# Designing a minibinder against a helix-turn-helix transcriptional regulator

The target is a helix-turn-helix transcriptional regulator from Pseudomonadota.

Target sequence: MAKSYQIDDCPVARTLDLIGERWTLLLLRDLLLHGPRRFQDFQASLPGVAPNTLSARLKTMEDNGLVRREMYSERPPRLEYVLTDKGKSLGPVVKAMREWGSKHR

Starting binder sequence: MVEKLRAEIEEARKIEDREAKLERLFHLYAMADYHPWKADKRRRREGATPAILADIEGFQQILQTLFRMIKAVLAQ

Backbone model:
């Protein structure tokens, strides 16, 4: 169910359906800057997000094909979130937001 | 809490739908990954009390259990 704005054929609205929830763009930023991240790494970067909210956002990002989970090690267990090619393709969007935000302090 | 997560893991074992089971296990893994980090911060601030150390160890054991369970479901 991807039509939260009920706007026909609007690419911006389609993009917002994927990345418009609170925290999502900051999670993308974290992954673009640092590469693969554990759940606790996001929590450290974004201390204002509740753990259940963070878990739900990461699940939504996975369902939308922006991230995948990767299991590297068993001892100790290591599970990280990694950008897909689709997720990486949002890099220019995040860069534009950063540039705009820097100019409009 | 360790005991709450252990109880939720036992409920997750009963889930028959593969996708639903994976979703629940990944969520529980995230919760278990958060709590050892939080408990370790408490240890550095308050000292290594037996209760804090038991929590850290308990969450670490839970992460290992969940890792194995997820791997097993993915192998199906």
């Amino acid at each position: 169910m991807a039509k939260s704005y009920q706007i026909d054929d609007c690419p911006v609205a389609r993009t917002l359906d994927l990345i418009g929830e609170r925290w999502t763009l900051l999670l993308l930023r974290d992954l673009l800057l640092h590469g693969p991240r554990r759940f606790q790494d996001f929590q450290a970067s974004l201390p204002g997000v509740a753990p259940n909210t963070l878990s739900a956002r990461l699940k939504t990002m996975e369902d939308n094909g922006l991230v995948r989970r990767e299991m590297y090690s068993e001892r100790p267990p290591r599970l990280e979130y990694v950008l897909t090619d689709k997720g990486k393709s949002l890099g220019p969007v995040v860069k534009a937001m950063r540039e705009w935000g820097s100019k409009h302090r | 809490m360790v005991e709450k997560l252990r109880a939720e893991i036992e409920e997750a074992r009963k889930i028959e739908d593969r996708e639903a089971k994976l979703e629940r296990l990944f969520h529980l893994y995230a919760m278990a990954d958060y709590h050892p980090w939080k408990a370790d911060k408490r240890r550095r601030r308050e000292g290594a009390t037996p209760a804090i150390l038991a929590d850290i160890e308990g969450f670490q054991q839970i992460l290992q259990t969940l890792f194995r369970m997820i791997k097993a479901v993915l192998a199906q």

All structures and binding effects described here are computed, and none has been measured.

## Candidate 1: E23I + K71M

E23I + K71M is expected to hurt binding badly. In the starting design, our first incumbent, binder E23 lies against target K59 and binder K71 against target M71. Both changes replace a charged side chain with a hydrophobic one, and the complex can no longer be modelled reliably. Losing an acid beside a lysine may matter, but the two effects cannot be separated.

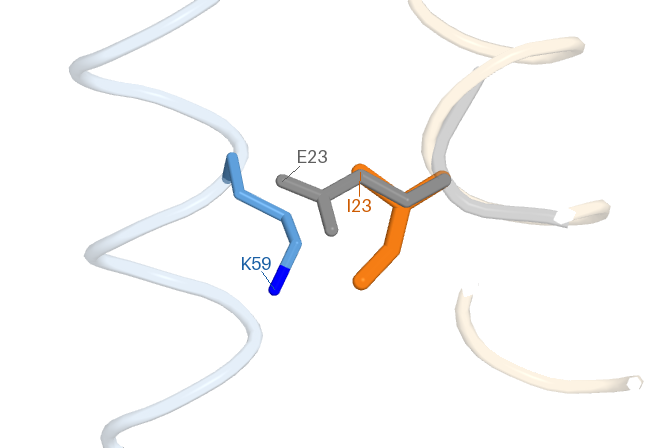
E23I beside target K59, laid onto the earlier design's pose, with the old side chain in gray, the new one in orange and target residues in blue. Only one of the repeated predictions is pictured each time, with dashes for its possible hydrogen bonds; only those that persist from model to model count as bonds in the text.

## Candidate 2: Y29R + L63H

The calculation strongly disfavors Y29R + L63H. Binder Y29, on helix 2, covers target P77 and L79, while binder L63, on helix 3, grazes P77. The candidate has no dependable binding mode, perhaps because arginine and histidine are poor partners for this nonpolar patch.

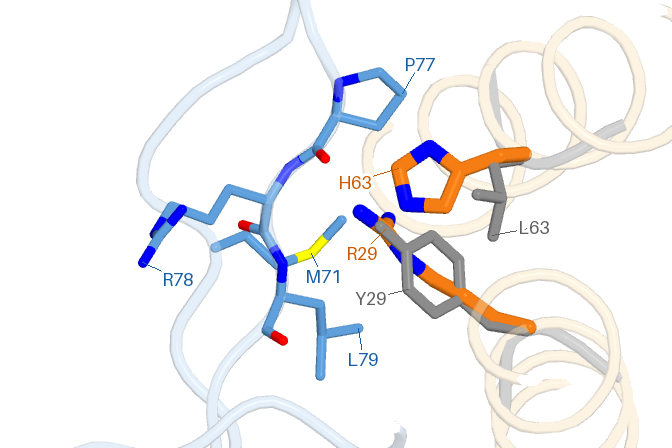
Y29R + L63H laid onto the earlier design's pose, with target M71, P77, R78 and L79.

## Candidate 3: F26N

On its own, F26N underperforms by a wide margin in silico. The binder's phenylalanine rests on R69 and L79, two strand residues of the target. Asparagine is smaller and polar, and with it the binder's placement becomes uncertain. The site probably needs a broad ring to cover the leucine and the arginine's side chain.

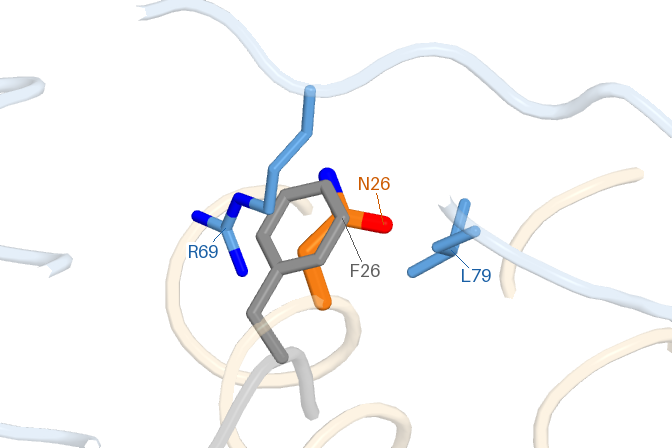
F26N with target R69 and L79.

## Candidate 4: F26D + I70R

F26D + I70R is also expected to hurt severely. It removes the same ring and puts a charge where binder I70 touches target M71. Aspartate could in principle pair with target R69, but no credible complex emerges. Loss of the ring may be explanation enough, so we learn little about position 70.

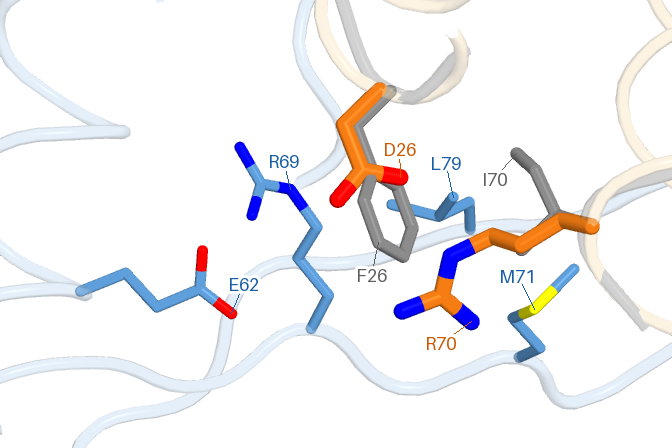
F26D + I70R laid onto the earlier design's pose, with target E62, R69, M71 and L79.

## Candidate 5: E23D + A30L + F67R + I70L

Together, E23D + A30L + F67R + I70L are heavily disfavored by the calculation. In the incumbent, binder E23 meets target K59, A30 meets target F39, and I70 meets target M71. Binder F67 spreads across the target's M71, S73, E74 and P77. Replacing that ring with arginine is a plausible cause, as is crowding by leucine at 30, but the model is too uncertain to say.

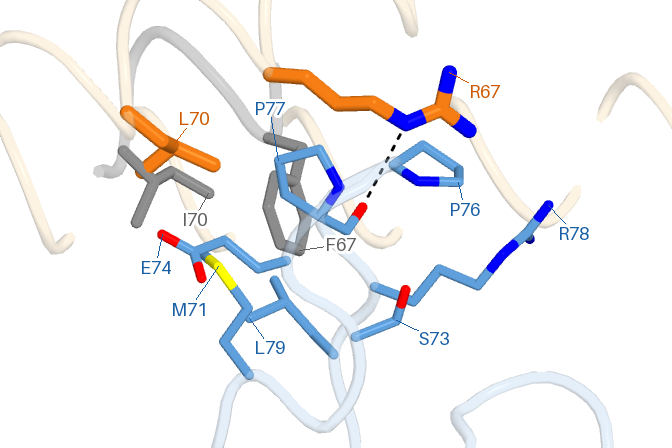
F67R and I70L with target M71, S73, E74, P77 and L79.

## Candidate 6: E23W

E23W falls far short of the incumbent in silico. Tryptophan replaces the binder's acid beside target K59 with a bulky, neutral ring, and the binder has no convincing placement. Lost charge complementarity, crowding or both could be responsible.

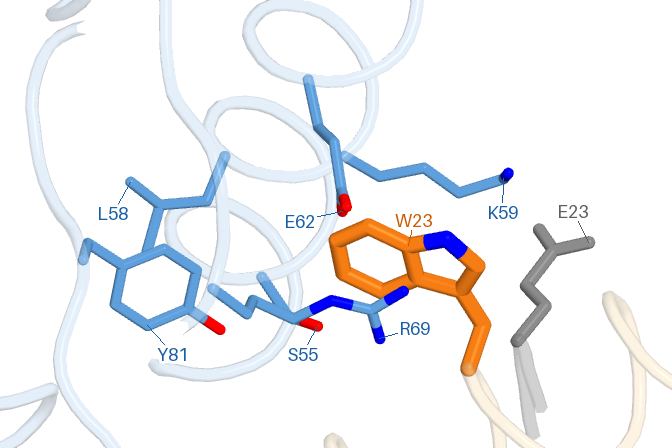
E23W with target S55, K59, E62, R69 and Y81.

## Candidate 7: F67L

The calculation comes down hard against F67L. Leucine keeps this binder position hydrophobic, yet the complex is no longer well defined. Hydrophobicity alone seems insufficient: phenylalanine's flat, wide ring is probably needed to span the target from M71 to P77.

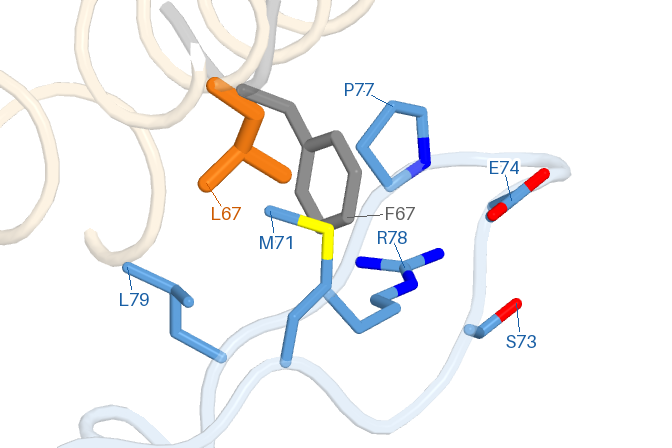
F67L with target M71, S73, E74 and P77.

## Candidate 8: L63Y

L63Y is expected to hurt a great deal. Binder L63 only brushes target P77, so little direct contact is at stake, but tyrosine leaves no trustworthy pose. The contacts do not explain this. The larger ring may not fit at the interface edge, or it may disturb the binder's own helices.

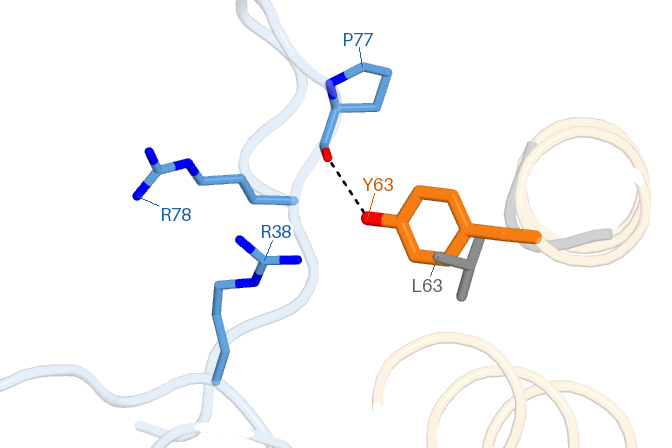
L63Y with target R38, P77 and R78.

## Candidate 9: D33M

With D33M, the binder underperforms sharply in silico. Binder D33 nestles against target F39 and Q40, hydrogen bonding to the backbone of both and also to the Q40 side chain. Methionine cannot reproduce this network, which probably explains why the pose becomes unreliable. Backbone amides at the start of a helix are classic partners for aspartate.

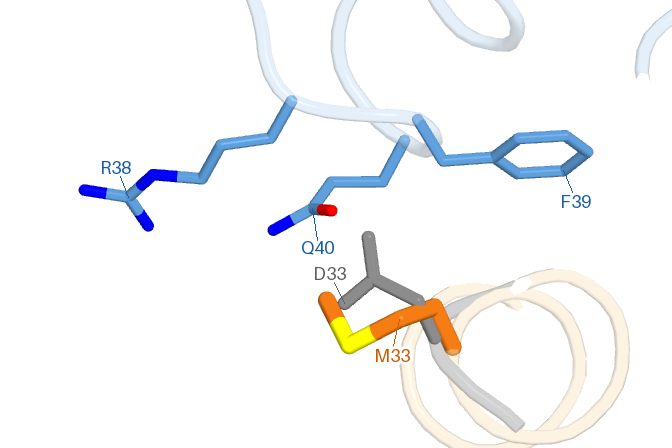
D33M with target R38, F39 and Q40.

## Candidate 10: F26Y + Y29F + W37D + D55E

F26Y + Y29F + W37D + D55E is disfavored by the calculation. The aromatic swaps preserve their contacts: binder Y26 still covers target R69 and L79, and binder F29 adds target R78 to P77 and L79. Binder position 55 stays clear of the target with either acid.

The visible damage is around binder position 37. Tryptophan lies across target Q40, Q43 and A44, whereas aspartate hardly reaches Q40. Nearby, binder D33 loses its contact with target F39 and its hydrogen bonds to the F39 and Q40 backbone. W37D is thus the likeliest cause, although it is not isolated.

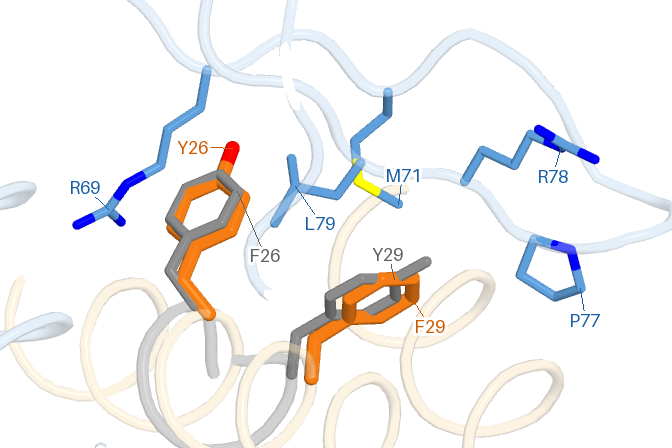
Y29F and F26Y with target R69, M71, P77, R78 and L79.

## Candidate 11: R68L + I70V

A large loss is predicted for R68L + I70V, which is strongly disfavored. Binder R68 sits near target R75, so leucine might relieve a repulsion, while valine shortens the binder side chain that touches target M71. No reliable complex results. Any electrostatic relief appears to be outweighed, though either change could be at fault.

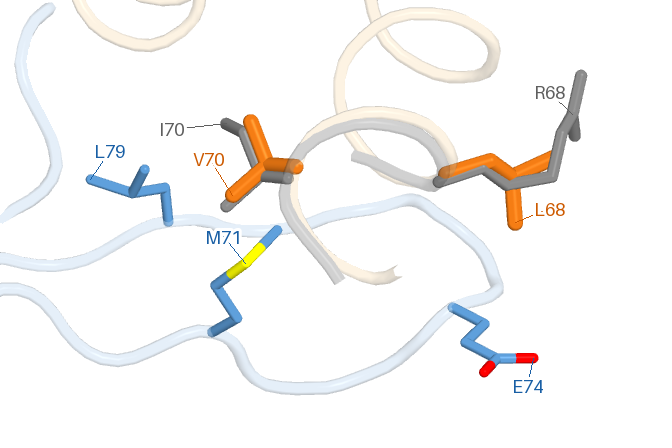
R68L + I70V with target M71, E74 and L79.

## Candidate 12: L74Y

In silico, L74Y underperforms the incumbent drastically. Binder L74 makes only glancing contact with target M71, and tyrosine leaves the binding mode unresolved. So light a contact does not account for the result, though a rigid ring may be hard to accommodate here.

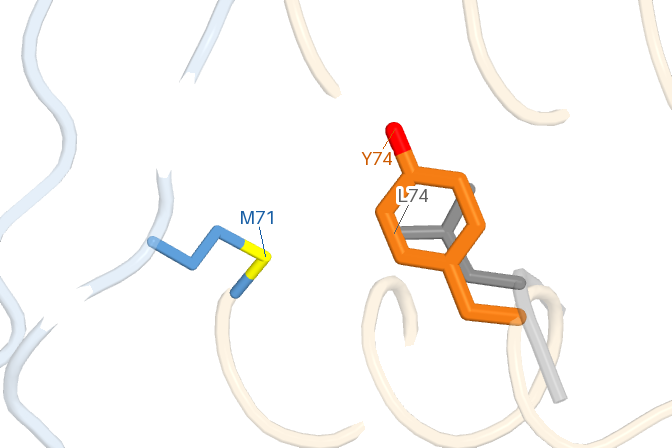
L74Y with target M71.

## Candidate 13: E23K

E23K is expected to hurt greatly. It places a positive binder residue beside target K59, and the model cannot dock the binder with any certainty. Repulsion is a reasonable inference. Along with the tryptophan result, this suggests that the site prefers an acid.

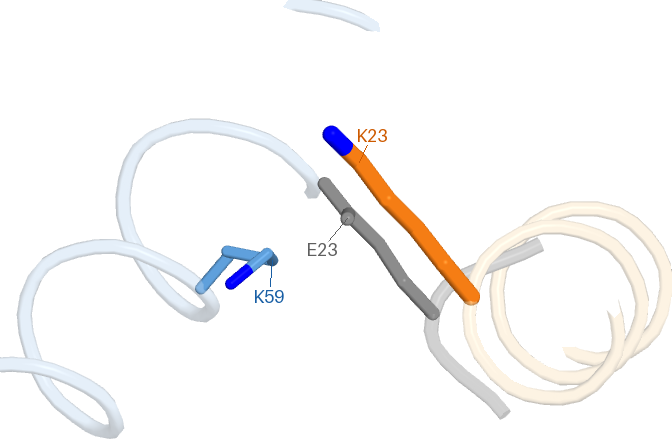
E23K with target K59.

## Candidate 14: F26Y + Q64L

The calculation favors F26Y + Q64L, which becomes the incumbent. Binder Y26 keeps the ring against target R69 and L79. Binder Q64 touches only target P77, whereas leucine reaches E74 as well, and binder R68 also settles against target E74.

The new contacts point toward Q64L, whose nonpolar side chain may fit more snugly along this target loop. The tyrosine hydroxyl could also contribute, so the gain belongs to the pair.

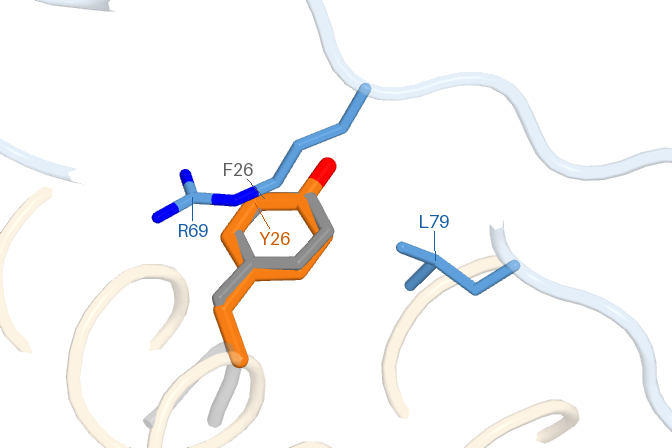
F26Y with target R69 and L79.

## Candidate 15: Y29L + K71E

Against the new incumbent, Y29L + K71E underperforms badly in silico. It takes the binder's ring off target P77 and L79 and reverses the binder's charge beside target M71. The complex becomes too uncertain to interpret. As with candidate 2, a need for an aromatic residue at 29 would fit, but both candidates carry a second change.

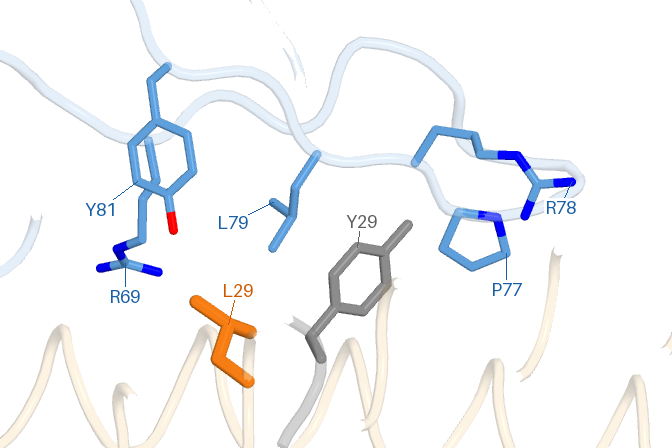
Y29L with target R69, P77, R78, L79 and Y81.

## Candidate 16: Y29F + A30D + R44K + L74K

Y29F + A30D + R44K + L74K is expected to help, and all four changes are carried forward. Binder F29 again adds target R78 to its contacts with P77 and L79. Where binder A30 simply touches target F39, aspartate keeps that contact and hydrogen bonds to target S55 and Y81. A short carboxylate is well suited to accepting bonds from these hydroxyl groups.

Binder D33 also gains a salt bridge to target R38 and a hydrogen bond through its own backbone to target Q40. Neither new lysine engages the target steadily, and the binder gives up the contacts of R68 with target E74 and of K71 with target M71. The polar network around D30 and D33 is an attractive explanation, but no single change can claim the credit.

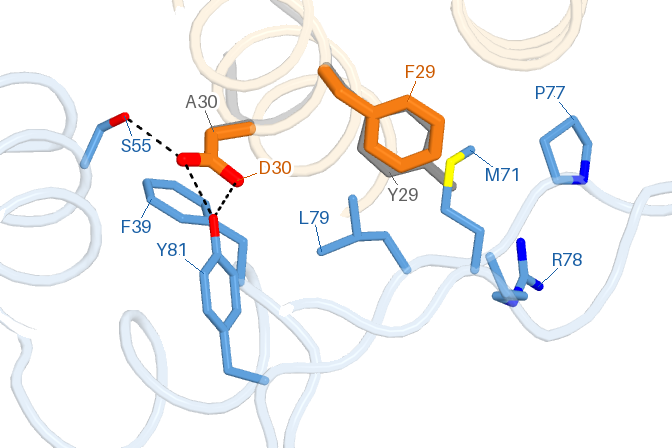
Y29F and A30D with target F39, S55, P77, R78, L79 and Y81.

## Candidate 17: E23D + M31F + H35Y + W37F

The combination E23D + M31F + H35Y + W37F is disfavored by the calculation. In the incumbent, binder E23 touches target K59 and forms a salt bridge with target R69, despite lying near the acidic target residue E62. The shorter aspartate bridges to K59 instead.

Elsewhere, coverage shrinks. Binder F31 retains target P51 and N52 but loses F39, which the flexible methionine reaches. Binder F37 touches target Q40 without extending to Q43 and A44, and binder D30 fits less closely against target S55. Position 35 makes no lasting contact with either side chain. Reduced packing probably explains the decline, though its share among the changes is unknown.

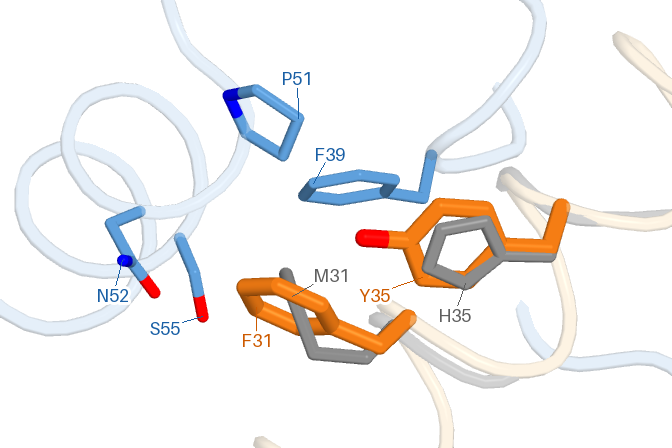
M31F and H35Y with target F39, P51, N52 and S55.

## Candidate 18: P36D

P36D outperforms the incumbent by a wide margin in silico and is kept. Neither residue at this binder position makes sustained contact with the target. The binder even loses the bond from its D33 backbone to target Q40, and the contact of L64 with target P77, so contacts do not explain the gain.

Proline lacks a backbone NH and tends to distort a helix. Replacing it may steady helix 2, which presents the binder's D33, Y34 and W37 to the target.

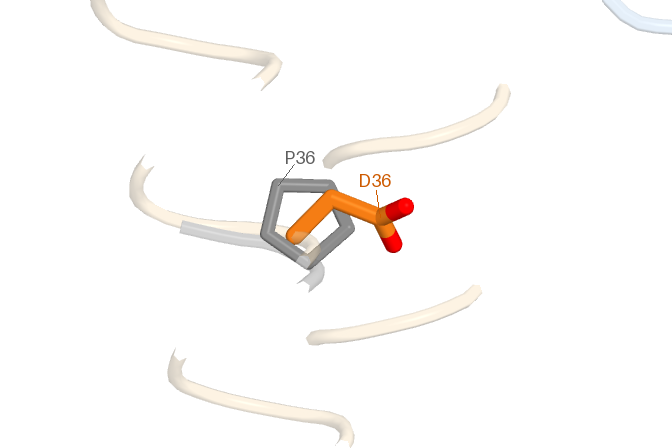
P36D, with no target residue close enough to be drawn.

## The resulting design

The best design is candidate 18, which carries F26Y + Y29F + A30D + P36D + R44K + Q64L + L74K. It far outperforms the starting design in silico, and its interface is predicted with confidence.

Final binder sequence: MVEKLRAEIEEARKIEDREAKLERLYHLFDMADYHDWKADKRRKREGATPAILADIEGFQQILLTLFRMIKAVKAQ

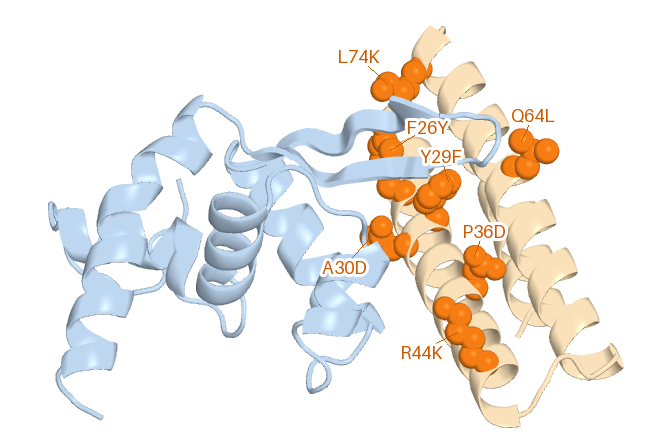
The final complex, with the target in pale blue, the binder in pale orange and side chains that differ from the start as orange spheres.

## What this target wants from a binder

The predictions favor aromatic rings over the target's strands and the loop between them. These are tyrosine or phenylalanine at binder position 26 against target R69 and L79, a ring at 29 over target P77 to L79, and phenylalanine at 67 across target M71, S73, E74 and P77. Binder L63, L64 and I70 border this patch. Shrinking the rings is disfavored, most clearly at 26 and 67.

On the target's helices, the predictions favor well-placed acids. Binder E23 sits by target K59 and R69, D30 bonds to target S55 and Y81, and D33 engages target R38 and Q40. The evidence is direct for 23 and 33, while D30 is supported only in combination. Binder H27 also bonds to target S55. Binder M31 and Y34 cover target F39 and P51, and W37 spans target Q40, Q43 and A44, a reach that neither smaller replacement matches.

The calculations argue against a positive or bulky neutral residue at binder position 23, methionine at 33, and tyrosine at the edge positions 63 and 74. They also strongly favor aspartate over proline at 36, within helix 2, even though that position has no steady hold on the target.